The target is methylated-DNA--protein-cysteine methyltransferase, a DNA repair protein: MKNAFCYETMIGKIVIIENGTAITHAYLGEDIPNGVDIIETSLLKQAKNELIEYLDGKRKKFNISLEPNGTEFQQKVWNSLKEIPYGKTYSYKDIAENIGNVKACRAVGMANNKNPIMIFIPCHRVIGSNGKLVGYAGGLDMKEKLLQIEKQNIDKLS

The starting design is a helical minibinder of 77 residues: MSVKEIYEDFDAKMNKLKAEVPPEKFHYEALDIIQEFLENLEDEFKKQGMSEDEIDEELDIIFEDALEFANILLAQM

Modelled complex:
């Protein structure tokens, strides 16, 4: 059973989807798939509250449970992303090295860009191999905004 | 397909996608087109006799350029 709700935030509308025990999706827009109930569950409320605290610069880590669907390789990448410290960035090459496959930069970049749970899995903290901001589902302006929030709040106690 | 034809096919598919889907779905669907584009380029580079290391280096650059192009298109939506 999947439940979804659309929340208005300072970065726009975000749909969050849960499967009864964990968040499975978080994305910009208001499109909720067929076959998913539109119900604000306690799990969705928790996810929304943690997201709002993050966007306000008051939360550096998420406690909410996440269950993204993907291949074994995608899971390795997404798990490695969760280890990137708040306010820091890693390159696609850094992530490839962390998962033990230094020749997987493009595959890492693809997996990073296919992240189904934006912000909660911090794909915005991954940069191109030459240090440039490349690729983000919400656009590069959004990626810059999220990184700016983190830079402005990295030295603050939450 | 030649490199030129592969780029033309990529450009055409990306612009068709831009016309057909809402902004919220564009990025994720564009990744499939980018993957196909890179696979086609890899095949052509192998036919041209490029080494695996040369192909890797070029495709890494092209991948990031393709992502940038996708974000440029998204910004127009």
């Amino acid at each position: 059973m999947k439940n979804a709700f659309c929340y208005e935030t300072m970065i726009g509308k975000i749909v969050i989807i849960e499967n009864g025990t964990a968040i499975t999706h978080a994305y910009l827009g208001e499109d909720i798939p067929n076959g998913v109930d539109i119900i604000e569950t306690s799990l969705l409320k928790q996810a929304k509250n943690e997201l709002i605290e993050y966007l306000d610069g008051k939360r550096k880590k998420f406690n909410i449970s996440l269950e993204p669907n993907g291949t074994e390789f995608q899971q390795k990448v997404w798990n490695s992303l969760k280890e990137i410290p708040y306010g820091k960035t890693y390159s696609y090459k850094d992530i490839a090295e962390n998962i033990g496959n230094v020749k997987a930069c493009r595959a890492v970049g693809m997996a990073n860009n296919k992240n189904p749970i934006m912000i909660f899995i911090p794909c915005h903290r991954v940069i191109g191999s030459n240090g440039k901001l490349v690729g983000y589902a919400g656009g590069l302006d959004m990626k810059e905004k999220l990184l700016q929030i983190e830079k402005q709040n990295i030295d603050k106690l939450s | 397909m030649s490199v030129k034809e592969i780029y033309e096919d990529f450009d055409a598919k990306m612009n068709k996608l831009k016309a057909e889907v809402p902004p919220e779905k564009f990025h994720y669907e564009a990744l499939d087109i980018i993957q196909e584009f890179l696979e086609n380029l890899e095949d052509e580079f192998k036919k041209q006799g490029m080494s695996e290391d040369e192909i890797d280096e070029e495709l890494d650059i092209i991948f990031e350029d393709a992502l940038e192009f996708a974000n440029i298109l998204l910004a127009q939506m």

The site spans a helical stretch of the target, carrying R106, G109, M110, N113 and K114, together with nearby Y92 and the loop residues from G128 to G139. From binder helix 2, L31 and Q35 rest against target M110, and H27 hydrogen-bonds to target N113 and Y136. Binder helix 3 runs from target K103 and R106, which it meets with acidic side chains, past Y92 to the loop around G135.

All structures and mutational effects described here come from computation, and none has been measured in an experiment. Each design is compared with the parent sequence, meaning the best one up to that point.

## Design 1: L59M/L67A

L59M/L67A scores far below the starting sequence and is dropped. In the parent, binder L59 lies against target R106, and binder L67 against target N113 and G135. The mutant cannot be placed reliably on the target. Alanine probably leaves a gap and methionine adds flexibility, but their effects cannot be separated.

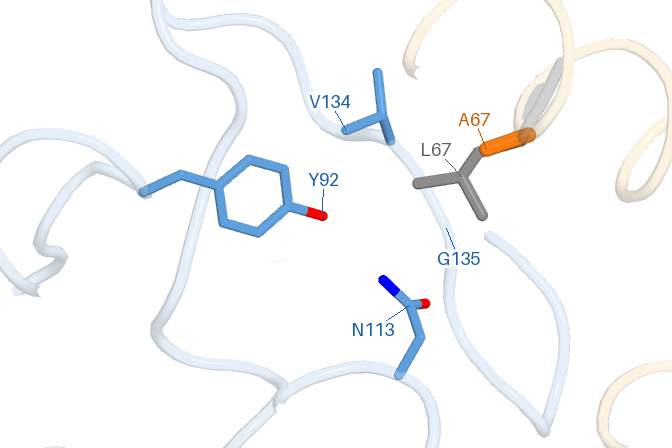
L67A, overlaid on the parent's pose near target Y92, N113, V134 and G135, with the old side chain in gray, the new one in orange and target residues in blue. In every panel, a dashed line is a polar contact in that particular model; the description keeps to bonds found in a majority of the models.

## Design 2: D43N

D43N is predicted to be neutral, and the parent stays. Neither aspartate nor asparagine at this helix 2 position keeps a contact with the target, which may be why removing the charge matters so little.

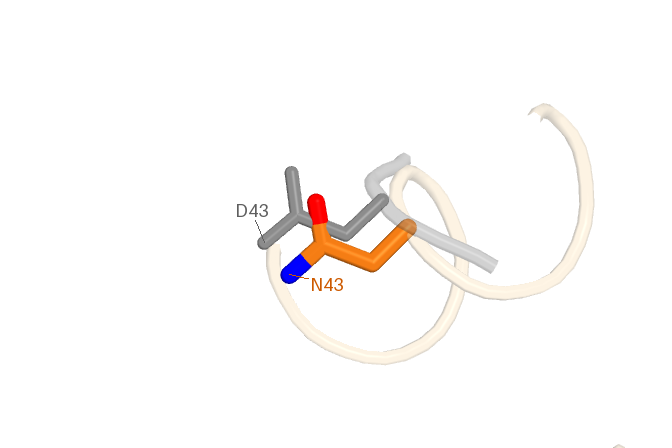
D43N, with no target residue near enough to be drawn.

## Design 3: K25H/E64Q

With K25H/E64Q the modelled interaction gets weaker, so neither mutation is kept. Binder position 25 trades a salt bridge to target D31 for a hydrogen bond. Binder E64 sits against target Y92 and G128 and hydrogen-bonds to the backbone and side chain of S129, whereas Q64 only leans on target V134. Elsewhere, binder Y28 gains contact with target K114, and binder D53 loses its salt bridge to target K103. The lost S129 bonds are a plausible cause, since a carboxylate accepts hydrogen bonds through both oxygens.

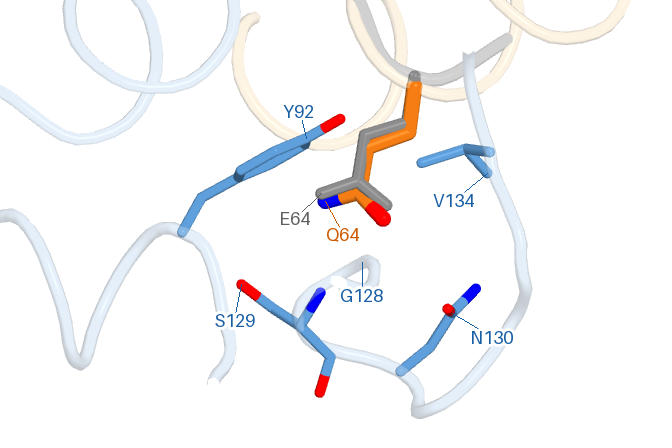
E64Q beside target Y92, G128, S129, N130 and V134.

## Design 4: F63Y

F63Y brings a large predicted loss and is rejected. Binder F63, in helix 3, nestles among target Y92, R106, G109 and M110, where the glycine leaves room for a ring. With tyrosine, no dependable binding mode emerges. The only difference is a hydroxyl, which suggests that this spot lacks the space or the polar partner for one.

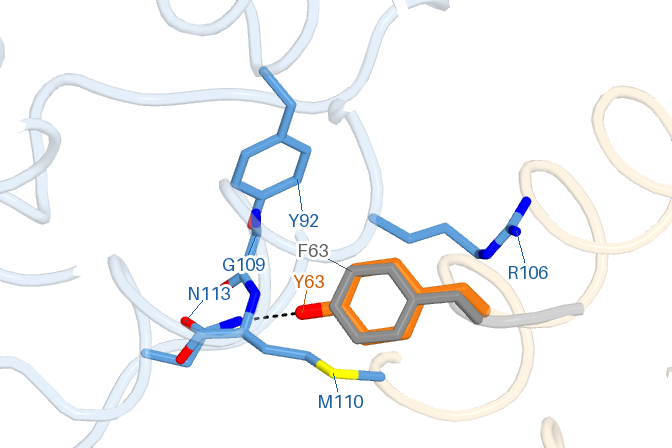
F63Y among target Y92, R106, G109, M110 and N113.

## Design 5: K25N/E68L

Predicted affinity increases with K25N/E68L, which becomes the parent sequence. Binder N25 gives up the salt bridge to target D31 and finds no lasting replacement. In helix 3, E68 has no stable partner, but L68 makes a main-chain hydrogen bond with the backbone of target V134. Binder N71 meanwhile loses its bond to the target G135 backbone. The leucine side chain takes no part in the new bond, so it may help by letting the helix settle against a nonpolar loop, although K25N could also contribute.

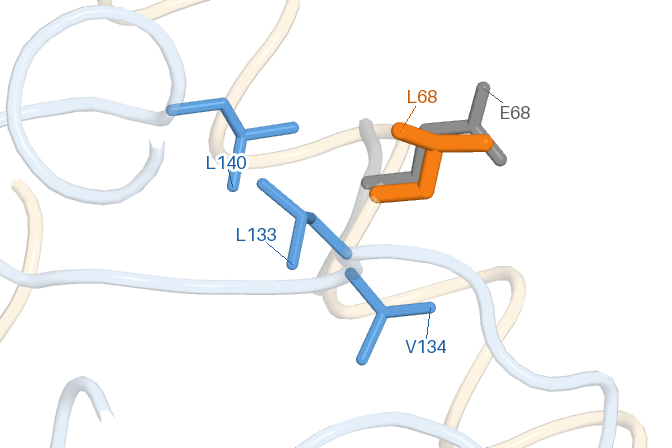
E68L near target L133, V134 and L140.

## Design 6: D53E

D53E scores level with the parent and is not adopted. Binder D53 pairs with target K103 in the starting design, but it has no persistent contact in this parent, and the longer glutamate makes none either.

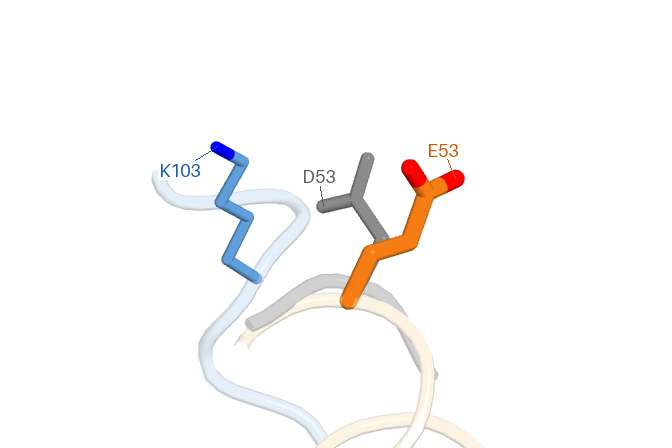
D53E and target K103.

## Design 7: D32E/E64D

D32E/E64D is predicted to be strongly deleterious and is discarded. In the parent, binder D32 forms a salt bridge with target K114, while binder E64 reaches target Y92, G128 and S129. Both charges are conserved, yet the mutant's placement becomes uncertain. Length therefore seems to matter: aspartate may fall short of S129, or glutamate may fit poorly beside K114.

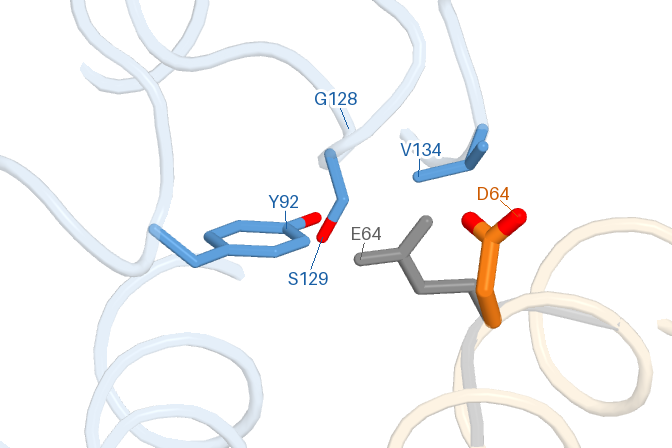
E64D, overlaid on the parent's pose, with target Y92, G128, S129 and V134.

## Design 8: D32S/L68A

The modelled interaction gets much weaker with D32S/L68A, and the parent is retained. Serine cannot reproduce the salt bridge from binder D32 to target K114. Alanine could in principle keep the main-chain bond from binder position 68 to target V134, but it offers less nonpolar surface. No well-defined complex is predicted, and either mutation could be responsible.

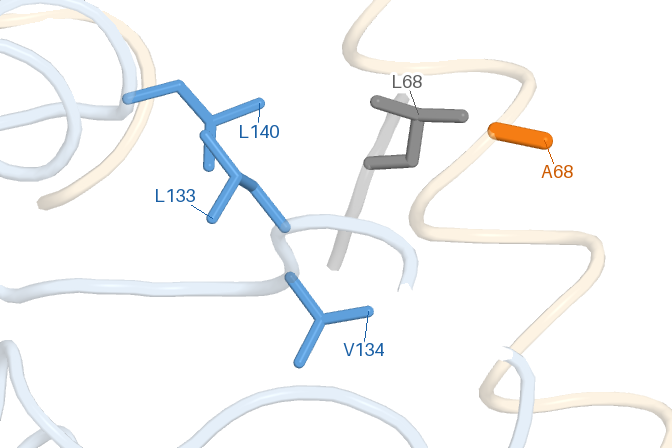
L68A near target L133, V134 and L140.

## Design 9: D60Q/F63Q

Predicted affinity decreases sharply with D60Q/F63Q, which is not carried forward. Binder D60 makes a salt bridge to target R106, and binder F63 covers target R106, G109 and M110. The mutant has no trustworthy position on the target. Replacing the ring with a polar amide is a likely cause, given the result for F63Y, but the share due to D60Q is unknown.

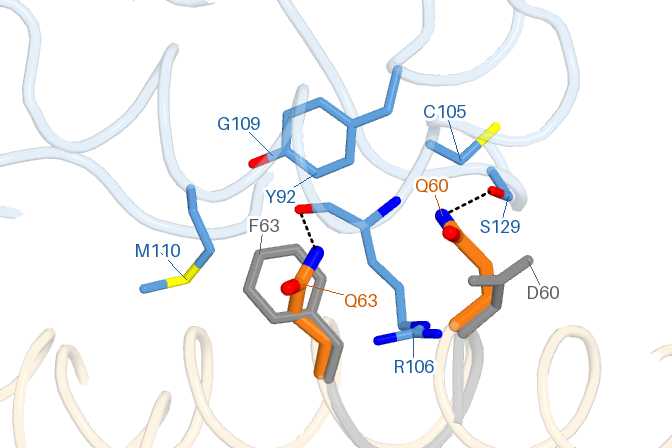
D60Q/F63Q with target Y92, C105, R106, G109, M110 and S129.

## Design 10: L68M/N71L

L68M/N71L scores far below the parent and is set aside. Binder L68 bonds through its main chain to target V134, while binder N71 touches target G135 and L140 and hydrogen-bonds to the Y136 backbone. The mutant's contacts are too uncertain to read. Leucine at 71 has no polar side-chain group to offer the loop backbone, which could explain the loss, as could a poorer fit of methionine at 68.

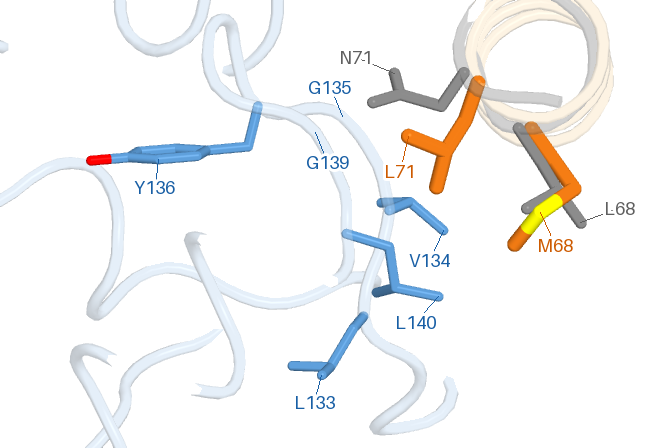
L68M/N71L against target L133, V134, G135, Y136, G139 and L140.

## Design 11: L67V

L67V gives a large predicted loss, so leucine stays. In this parent, binder L67 fits against target N113 and V134, and with valine the binder no longer docks convincingly. Valine is shorter, branches close to the backbone and is less favorable in a helix. A need for leucine's reach would also fit the earlier design containing L67A.

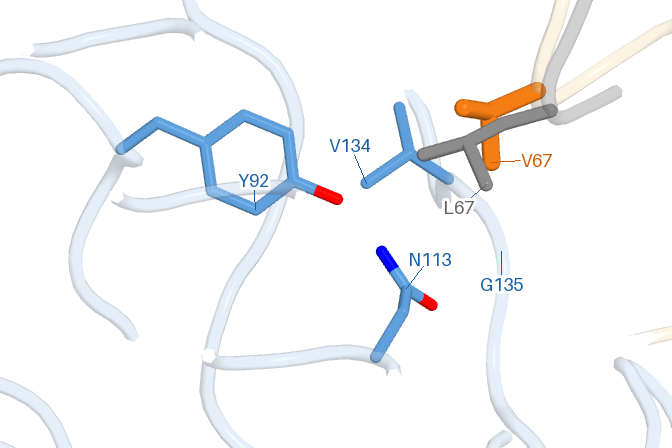
L67V among target Y92, N113, V134 and G135.

## Design 12: E24L/F63E

E24L/F63E is predicted to be highly deleterious and is dropped. Binder E24 only grazes target L28, whereas binder F63 is seated on target R106, G109 and M110. No reliable arrangement is found for the mutant. Although glutamate might pair with R106, losing the ring and burying a charge probably cost more. The effect of E24L is not isolated.

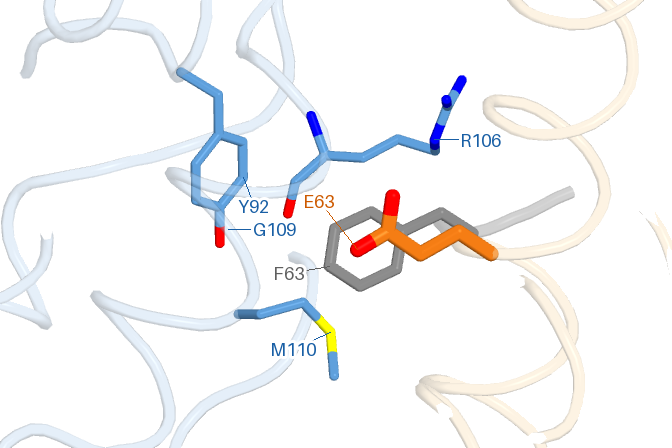
F63E with target Y92, R106, G109 and M110.

## Design 13: D56L/L74F

With D56L/L74F, predicted affinity decreases greatly, leaving the parent in place. Binder D56 holds target R106 through a salt bridge and a backbone hydrogen bond, and binder L74 just brushes the target loop from Y136 to G139. The mutant's position is unresolved. Leucine cannot form the salt bridge and phenylalanine may crowd the loop, so either could account for the result.

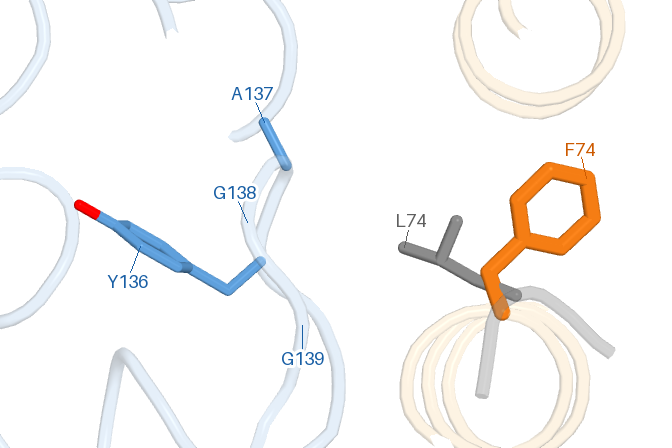
L74F, overlaid on the parent's pose, beside target Y136, A137, G138 and G139.

## Design 14: E24R/D60N

E24R/D60N is predicted to be beneficial and becomes the parent sequence. Where binder E24 skims target L28, R24 lies against target Y27, a pairing that suits arginine's long chain and flat guanidinium. Binder N60 keeps hold of target R106, with a hydrogen bond replacing the salt bridge. Binder Y28, I34 and L67 also gain contact with target K114, M110 and Y92, respectively. The gain may reflect closer seating overall, and neither mutation can be credited alone.

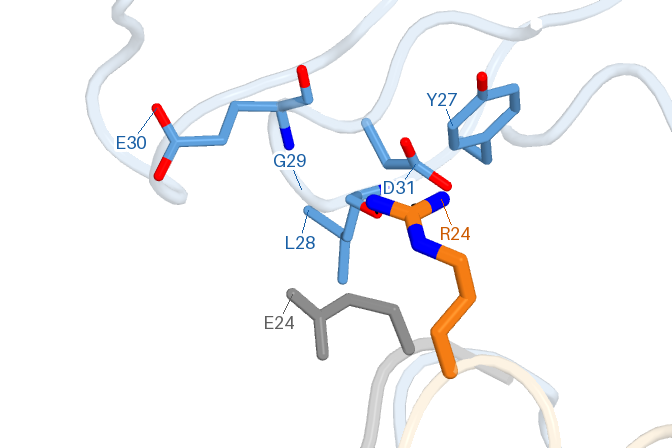
E24R beside target Y27, L28, G29, E30 and D31.

## Design 15: R24V

R24V leaves predicted affinity about unchanged, and arginine is kept. Valine contacts target L28 instead of target Y27, and binder Y28 loses touch with target K114. One modest contact appears able to substitute for another at this edge of the site.

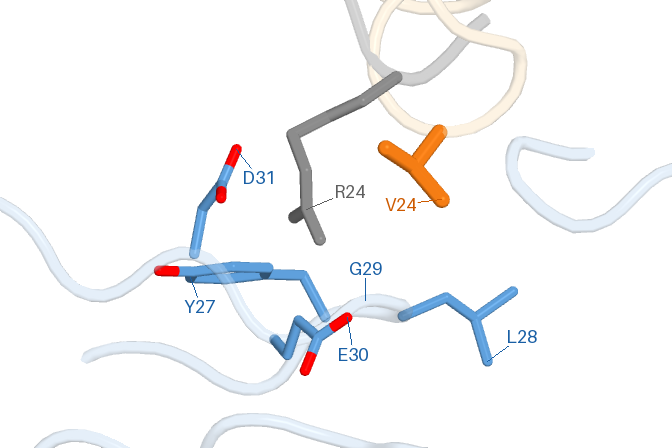
R24V beside target Y27, L28, G29, E30 and D31.

## Design 16: N71S

N71S scores above the parent and is kept. Binder N71 touches target G135 and L140 and bonds to the Y136 backbone. S71 still touches L140 but bonds to the backbone of target V134, and binder H27 loses its hydrogen bond to the side chain of target N113. The gain belongs to this mutation alone, perhaps because a smaller polar side chain fits the loop more closely while still bonding to it.

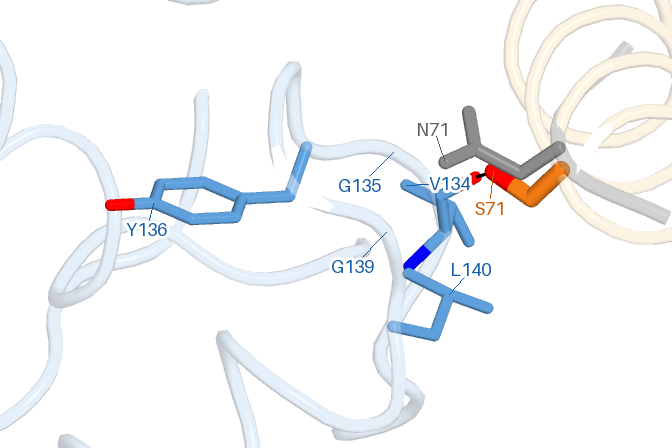
N71S against target V134, G135, Y136, G139 and L140.

## The resulting design

The best design carries E24R/K25N/D60N/E68L/N71S, scores far above the start and has a confidently modelled interface: MSVKEIYEDFDAKMNKLKAEVPPRNFHYEALDIIQEFLENLEDEFKKQGMSEDEIDEELNIIFEDALLFASILLAQM

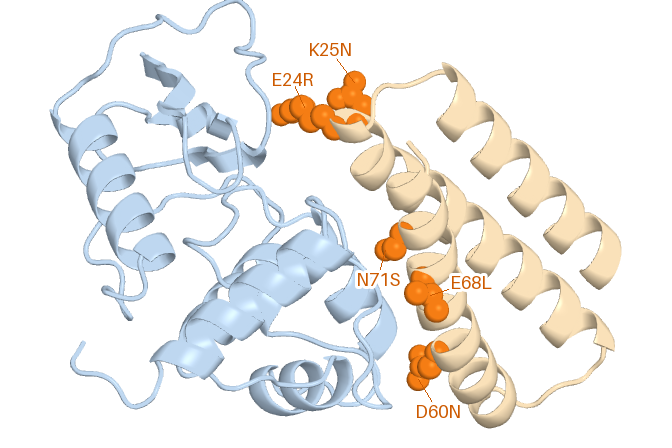
The final complex, with the target in pale blue, the binder in pale orange and side chains that differ from the start as orange spheres.

## What this target wants

The predictions favor a nonpolar center, with binder F63 over target G109 and M110 and binder L67 against target Y92 and V134. These preferences have the most direct support, since F63Y and L67V each cause a large predicted loss alone. From helix 2, L31, I34 and Q35 cover target M110, and H27 and Y28 meet target A137, though none of these binder positions is varied.

Along the target loop, the favored binder residues are a glutamate at 64 that reaches target S129, a leucine at 68, and a small hydrogen-bonding serine at 71. The basic target residues R106 and K114 are met by binder D56 and D32, while neutral asparagine serves at 60. Apart from S71, these preferences rest on paired mutations and are less certain.

Binder positions 24, 43 and 53 each accept a substitution with little predicted effect, and the salt bridge from position 25 appears dispensable. The predictions argue against adding polarity at 63 or shortening 67 and, more tentatively, against shortening or neutralizing 64, altering the aspartates at 32 and 56, or placing bulky nonpolar side chains at 71 or an aromatic ring at 74.